The target is a DUF1330 domain-containing protein from Phenylobacterium sp.

Target sequence: MMKSFVIALGAMLLTAASAMAQPAPRNYDKESVTLVQEFQIAPGKFNTFMQDYATNQRASFEIGKKVGGILGYGVSQPITRRPGEPNLYLIITFKDLASYDRSFERADQTAIAVYGSLEKAAAAGAKRSEYATLISSRLLQNLKIVN

Starting nanobody, numbered sequentially along its chain: QVQLVESGGGLVQAGGSLRLSCAASGNVQSHYTVGWYRQTPGSQRELVATIKMSLLSKAGNTNYVDSVKGRFTISGDNAKNTVYLQMSSLKPEDTAVYYCNLKQRILYTGEESDYWGQGTQVTVSS

Predicted starting complex, target first:
Amino acid sequence: MMKSFVIALGAMLLTAASAMAQPAPRNYDKESVTLVQEFQIAPGKFNTFMQDYATNQRASFEIGKKVGGILGYGVSQPITRRPGEPNLYLIITFKDLASYDRSFERADQTAIAVYGSLEKAAAAGAKRSEYATLISSRLLQNLKIVN
Amino acid sequence: QVQLVESGGGLVQAGGSLRLSCAASGNVQSHYTVGWYRQTPGSQRELVATIKMSLLSKAGNTNYVDSVKGRFTISGDNAKNTVYLQMSSLKPEDTAVYYCNLKQRILYTGEESDYWGQGTQVTVSS
Repeated sequence: MMKSFVIALGAMLLTAASAMAQPAPRNYDKESVTLVQEFQIAPGKFNTFMQDYATNQRASFEIGKKVGGILGYGVSQPITRRPGEPNLYLIITFKDLASYDRSFERADQTAIAVYGSLEKAAAAGAKRSEYATLISSRLLQNLKIVN
Repeated sequence: QVQLVESGGGLVQAGGSLRLSCAASGNVQSHYTVGWYRQTPGSQRELVATIKMSLLSKAGNTNYVDSVKGRFTISGDNAKNTVYLQMSSLKPEDTAVYYCNLKQRILYTGEESDYWGQGTQVTVSS
């Protein structure tokens, strides 16, 4: 009878729809990871910081692009700013979280390549800390929308 | 900056157990090393155990001095920035002030930092 055949087809469609109704994939995927370091640069020390950045810190990031999974990096000043907020941002984007994590394993090699020795790297870091105070360090998972 | 607060010390009989905590607050980075040290009057601080904390390492890499192997366990909770020292089969020789130490490196700036807690007393009676 035609009613029984239609019911069987309808049940088969409901079963197929239920099987195909597994949780839909998210409409986003993880892609790169961005580190944002927020600094307070002491009054009168912005050019000092920028000269050190342009040479020593950029040299470190360029090594990271070559061998460490850095996709890009930049430095920014906030245009809008409340009292007490950071006045300089370092932004470094890594291929993925594993690349960020492995950067700590390469930190000594990078420091030696840029500064000549770990002792000189430590001295440079100590000098920089006299005028550049790290206020915050944020690690962000970037998300890409997929169809 | 980073602040470290130790807790969990006290008086315990030989053979007993204590669990020390080292809670870190402030600008704690994603990668750091915590060490537990102990000190008796008139002596240098002695390393007891270390753990490396990171985002992707599970329990972290741990190390112990021989005198505590099999009796002490160091562990960490990344979500709380807290490291624990589980001390079991305690002996009078374990009596000391226990300190936690946190070392971290700020990636790409070359800066290293080294922080100490105030210490917690552990006393093991015979």

None of these binders has been made or tested, so every structure and every effect on binding is a computed prediction.

The first design pairs Leu56Tyr in the binder's CDR2 loop with Arg105His in CDR3, and it is predicted to diminish binding. Tyr56 still lies against the target's Leu97 and Asp101 but lets go of Ala98. His105, shorter than arginine and mostly uncharged, gives up a salt bridge to the target's Asp108 and only grazes Phe104 and Ala107. That lost bridge is a plausible cause, although the two edits cannot be separated. The starting sequence remains the baseline.

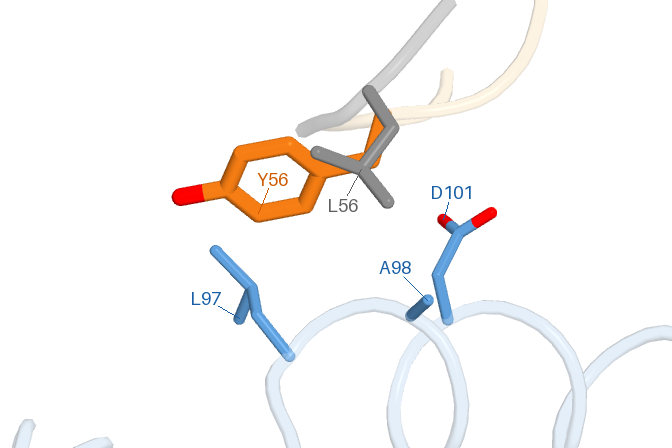
Leu56Tyr beside the target's Leu97, Ala98 and Asp101, with the old side chain in gray, the new one in orange and target residues in blue. Here and below, any dashes link polar atoms that lie close in one sampled model; the text goes by what most predictions agree on, which may be fewer bonds.

Ser30Thr, in CDR1, is predicted to boost binding. Threonine keeps serine's hydrogen bond to the target's Tyr100 and now also rests against that residue, probably through its extra methyl group. Elsewhere, the binder's Glu111 comes into contact with the target's Ser129. This design becomes the baseline.

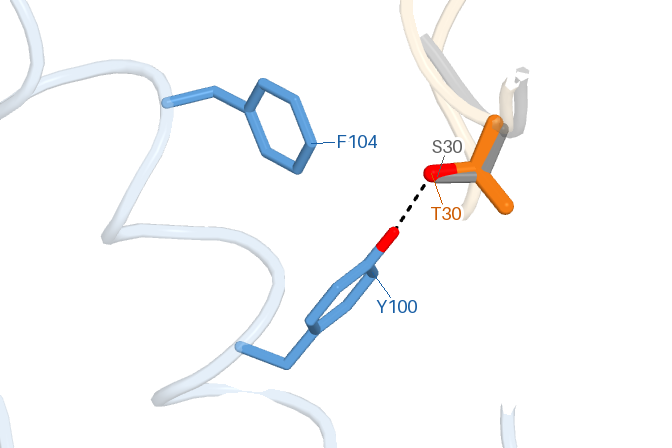
Ser30Thr with the target's Tyr100 and Phe104.

Next door, His31Leu is predicted to diminish binding sharply. Histidine touches the target's Asp101 and Phe104 and forms a hydrogen bond with the aspartate. Leucine has no polar group on its side chain and retains only the Phe104 contact, which suggests that this spot needs more than hydrophobic bulk. The binder's Glu111 also slips off the target's Ser129. His31 stays.

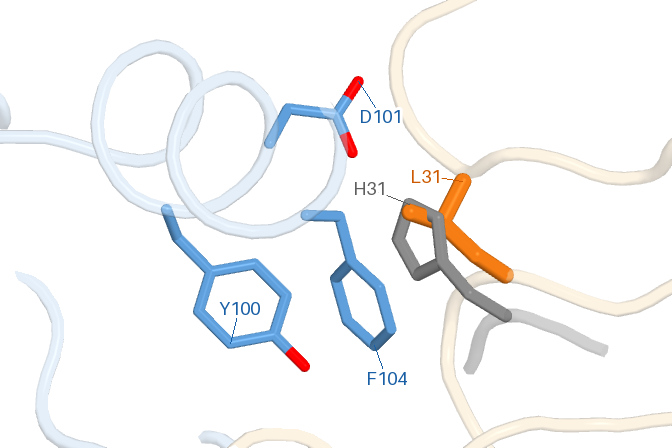
His31Leu with the target's Tyr100, Asp101 and Phe104.

With Gly110Tyr in CDR3, the prediction is a boost in binding. Glycine, having no side chain, merely brushes the target's Ala121, Ala122, Gly125 and Arg128. Tyrosine settles against the target's Ala111, Tyr115 and Ala121 and makes a hydrogen bond to Ser60, apparently filling a largely nonpolar space that was going unused. Tyr110 joins Thr30 in the baseline.

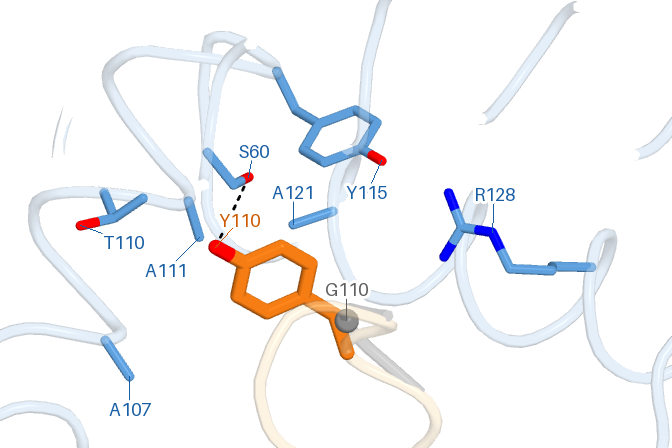
Gly110Tyr among the target's Ser60, Ala111, Tyr115 and Ala121.

In the same loop, Tyr108Met is predicted to diminish binding. The tyrosine sits among the target's Ser60, Phe61, Ile70 and Phe94, with a hydrogen bond to Ser103. Methionine reaches only the phenylalanines, and the binder's neighboring Leu107 loses touch with Ser103 too. A thin, flexible chain seems to fill this pocket less well than a broad ring, and the edit is dropped.

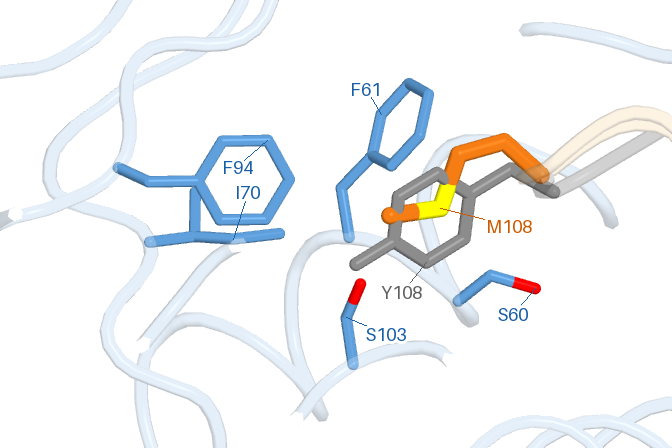
Tyr108Met with the target's Ser60, Phe61, Ile70, Phe94 and Ser103.

His31Leu returns, now on the baseline carrying Tyr110, and again a steep drop in binding is predicted. As before, leucine keeps the target's Phe104 but loses Asp101. This time the side effect is a broken hydrogen bond between the binder's Tyr108 and the target's Ser103. Since the side effects differ while the loss at Asp101 repeats, that loss is the likelier cause. The baseline keeps its histidine.

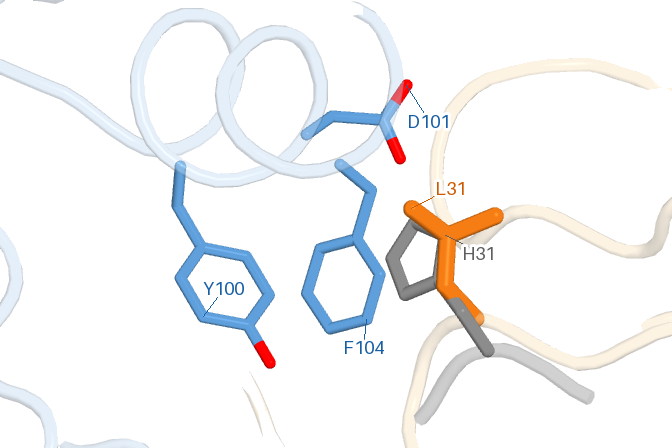
His31Leu near the target's Tyr100, Asp101 and Phe104.

Together, Leu56Phe in CDR2 and Glu111Gln in CDR3 are predicted to boost binding. Phe56 covers the target's Leu97 and Asp101 and releases Ala98, just as Tyr56 did. Where Glu111 only touched the target's Ser129, the neutral Gln111 hydrogen-bonds to it and to the backbone of Ala132, while lying along Gly125 and Arg128. Its amide can donate hydrogen bonds, which a charged glutamate cannot.

Farther off, the binder's Lys58 gains salt bridges to the target's Asp101 and Glu105, and its Tyr110 gains a hydrogen bond to the backbone of the target's Ala107. Neither edit is tried alone, so the credit belongs to the pair, and both enter the baseline.

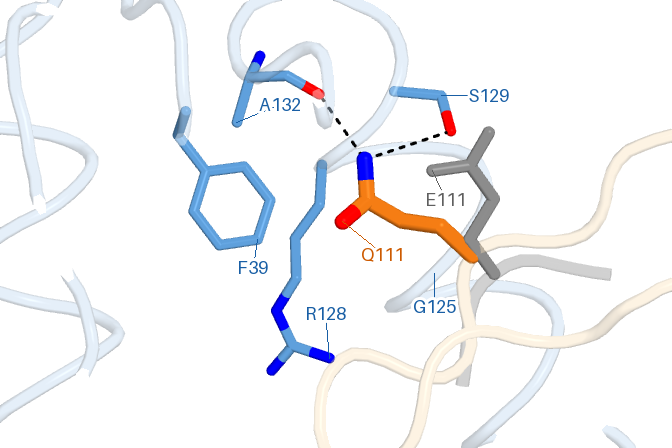
Glu111Gln with the target's Gly125, Arg128, Ser129 and Ala132.

Tyr32Pro, in CDR1, is predicted to leave binding essentially unchanged. Neither residue has a lasting contact with the target, which may be why so drastic a swap is tolerated. A hydrogen bond appears between the backbone of the binder's Leu55 and the target's Asp101, but it brings no clear benefit, and the baseline keeps Tyr32.

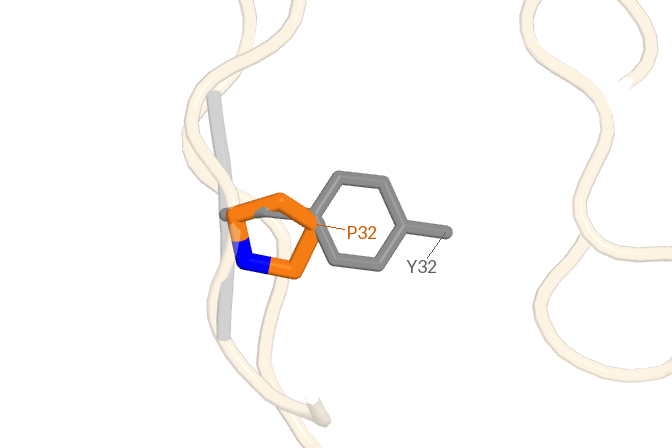
Tyr32Pro, with no target residue near enough to be drawn.

Combining Asn27Asp in CDR1 with Tyr110His in CDR3 is predicted to diminish binding. In the baseline, Asn27 touches the target's Ser136 and hydrogen-bonds to the backbone of Ile135 and Ser137, along a strand. Aspartate keeps the touch but loses the bonds, perhaps because it lacks asparagine's donor group. The smaller His110 still meets the target's Ala111 and Tyr115, but it gives up tyrosine's contacts with Ala107 and Ala121 and its hydrogen bonds to the backbone of Ala107 and Ala111. Either loss could matter, and neither edit is kept.

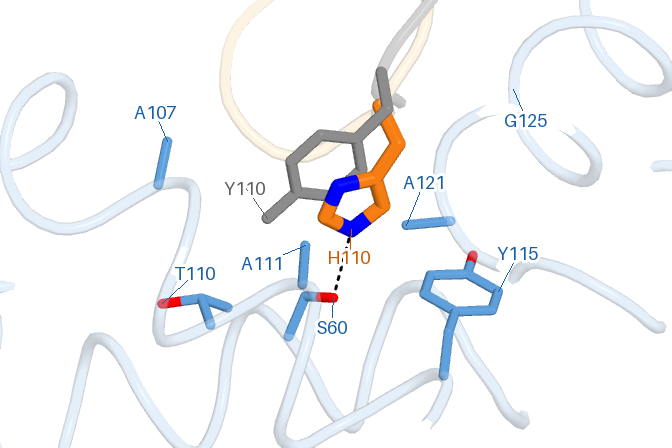
Tyr110His with the target's Ala107, Ala111, Tyr115 and Ala121.

The next design places Leu55Lys and Phe56Asp side by side in CDR2, and they are predicted to diminish binding greatly. Leu55 rests against the target's Leu97 and Tyr100, whereas lysine finds no stable partner. Asp56 abandons the ring's contacts and brings a negative charge close to the target's Asp101, where repulsion is likely. The binder's Lys58 loses its salt bridges as well. These positions appear poorly suited to this pair of charges, and the baseline stands.

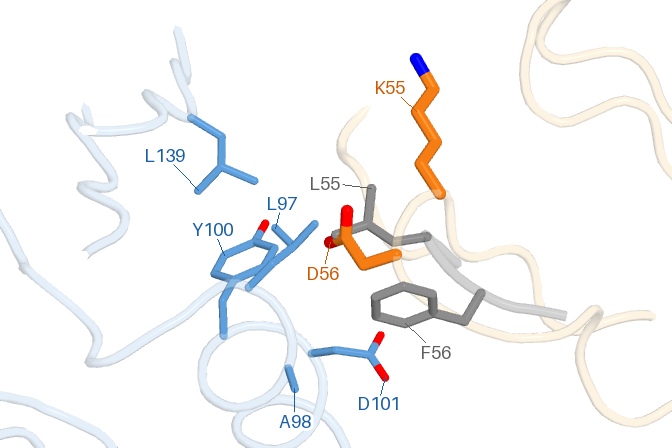
Leu55Lys and Phe56Asp facing the target's Leu97, Tyr100 and Asp101.

For Ser57Lys, one step along CDR2, no real change in binding is predicted. Serine does not engage the target in any sustained way, and neither does lysine. Although the neighboring Lys58 pairs with the target's acidic residues, an added positive charge seems to offer little unless it reaches a partner. Ser57 is retained.

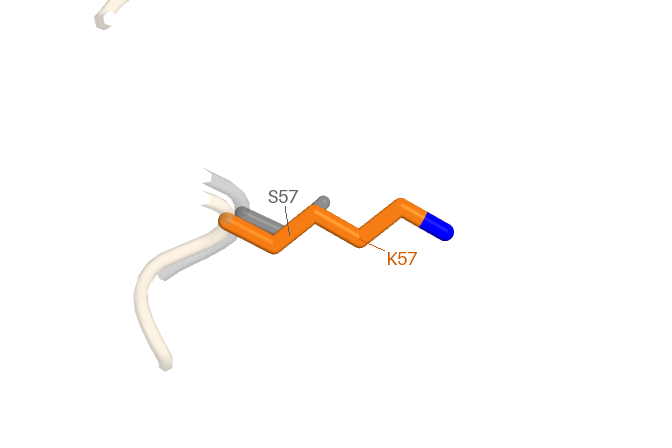
Ser57Lys, which has no target residue close enough to show.

Phe56Asn in CDR2, made along with Thr109Trp in CDR3, is predicted to diminish binding. Tryptophan preserves threonine's backbone hydrogen bond to the target's Arg128, adds a hydrogen bond to Ser129 and nestles against Phe39, Phe49, Arg128 and Ala132. The binder's Tyr108 and Tyr110 also pick up the target's Thr110 and Ser60, respectively.

Asn56, however, drifts clear of the target's Leu97 and Asp101. The Lys58 salt bridges disappear, as does the hydrogen bond from the backbone of the binder's Leu107 to the target's Gln37. The losses seem to outweigh the gains, leaving the worth of tryptophan alone unknown. Both edits are set aside.

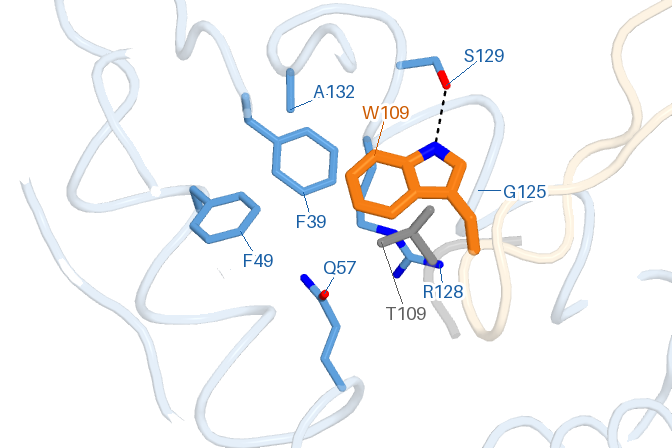
Thr109Trp with the target's Phe39, Phe49, Arg128, Ser129 and Ala132.

A design carrying Thr30Gly in CDR1 and Gln111Gly in CDR3 is predicted to diminish binding severely. Gly30 only skims the target's Tyr100 and Asp101, without threonine's hydrogen bond, and Gly111 forfeits all of glutamine's contacts. The binder also loses the Lys58 salt bridges and the bond from Tyr108 to the target's Ser103. New contacts by its His31, Phe56 and Thr109 do not compensate. Glycine may loosen the loops besides removing useful side chains, though each edit's share is unclear. The baseline is unchanged.

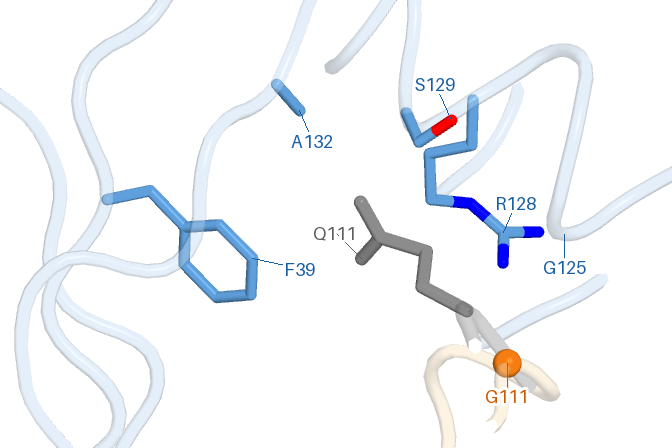
Gln111Gly with the target's Gly125, Arg128, Ser129 and Ala132.

Binding is predicted to hold about steady with Tyr108Phe in CDR3. Removing the hydroxyl costs the hydrogen bond to the target's Ser103, but the ring stays against Phe61, Ile70 and Phe94 and also reaches Ile92. Set beside the methionine result, this suggests that the ring matters more than the hydroxyl. With no clear gain, Tyr108 remains in the baseline.

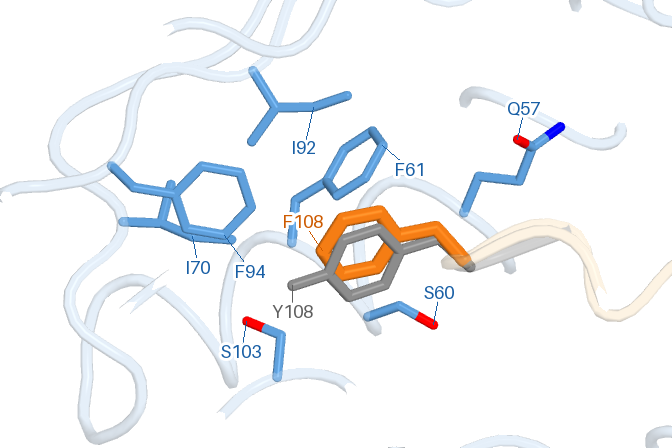
Tyr108Phe among the target's Phe61, Ile70, Ile92, Phe94 and Ser103.

When Tyr108Phe is paired with Gln29Leu in CDR1, predicted binding again stays roughly level. Phe108 makes the same contacts as before. Leu29 gives up glutamine's hydrogen bond to the target's Ser137 and only lightly meets Leu134 and Ser137. Because Tyr108Phe alone makes little difference, the Gln29 bond probably contributes little too. Neither edit is carried forward.

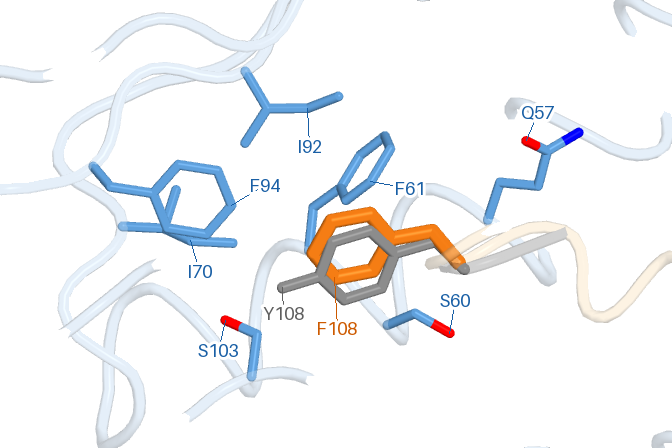
Tyr108Phe with the target's Phe61, Ile70, Ile92 and Phe94.

Back in CDR2, Leu55Met is predicted to diminish binding. Methionine is also hydrophobic, yet it fails to hold leucine's place against the target's Leu97 and Tyr100. The loop's other contacts shift: Ser54 hydrogen-bonds to the target's Asp101, Phe56 trades Asp101 for the target's Tyr100 and Leu139, and Lys58 loses its salt bridges. Leucine's branched shape may help to seat the whole loop, and it stays.

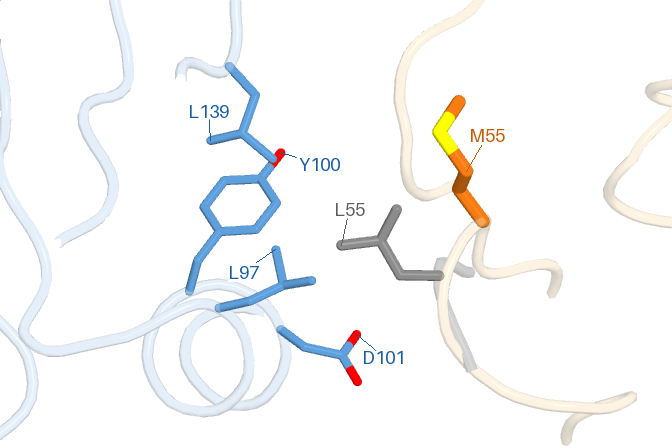
Leu55Met with the target's Leu97, Tyr100, Asp101 and Leu139.

The best design overall is the baseline carrying Ser30Thr, Leu56Phe, Gly110Tyr and Glu111Gln. It is predicted to boost binding greatly over the starting nanobody, and its interface is modelled with confidence.

Final sequence: QVQLVESGGGLVQAGGSLRLSCAASGNVQTHYTVGWYRQTPGSQRELVATIKMSLFSKAGNTNYVDSVKGRFTISGDNAKNTVYLQMSSLKPEDTAVYYCNLKQRILYTYQESDYWGQGTQVTVSS

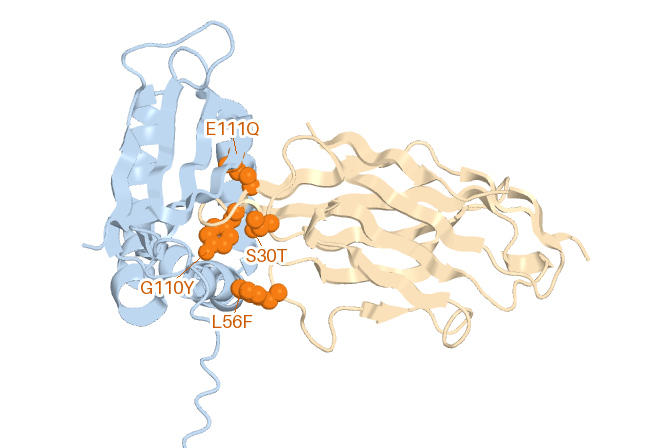
The whole final complex, with the target in pale blue, the binder in pale orange and the side chains that differ from the start as orange spheres.

Against this target, the predictions favor a CDR3 with aromatic rings at positions 108 and 110. Tyrosine or phenylalanine at 108 suits the pocket around the target's Phe61, Ile70 and Phe94, while tyrosine at 110 covers the target's Ala111, Tyr115 and Ala121. Glutamine at 111, favored together with phenylalanine at 56, supplies hydrogen bonds to the target's Ser129 and Ala132. The binder's Ile106 and Leu107 add nonpolar contact, though neither is varied.

On the target helix bearing Leu97, Tyr100 and Asp101, the predictions favor a small hydroxyl-bearing threonine at binder position 30, a hydrogen-bonding histidine at 31, and nonpolar leucine and phenylalanine at 55 and 56. With less direct evidence, they also support keeping the binder's Asn27 against the target's strand and its Lys58 and Arg105 paired with the target's acidic residues. Binder positions 29, 32 and 57 look tolerant of the changes tried.

The predictions disfavor leucine at binder position 31 and methionine at 55 or 108. Judging from combined edits, they also argue against charged or small polar residues at 55 and 56, especially an acid near the target's Asp101, and against stripping positions 30 and 111 down to glycine.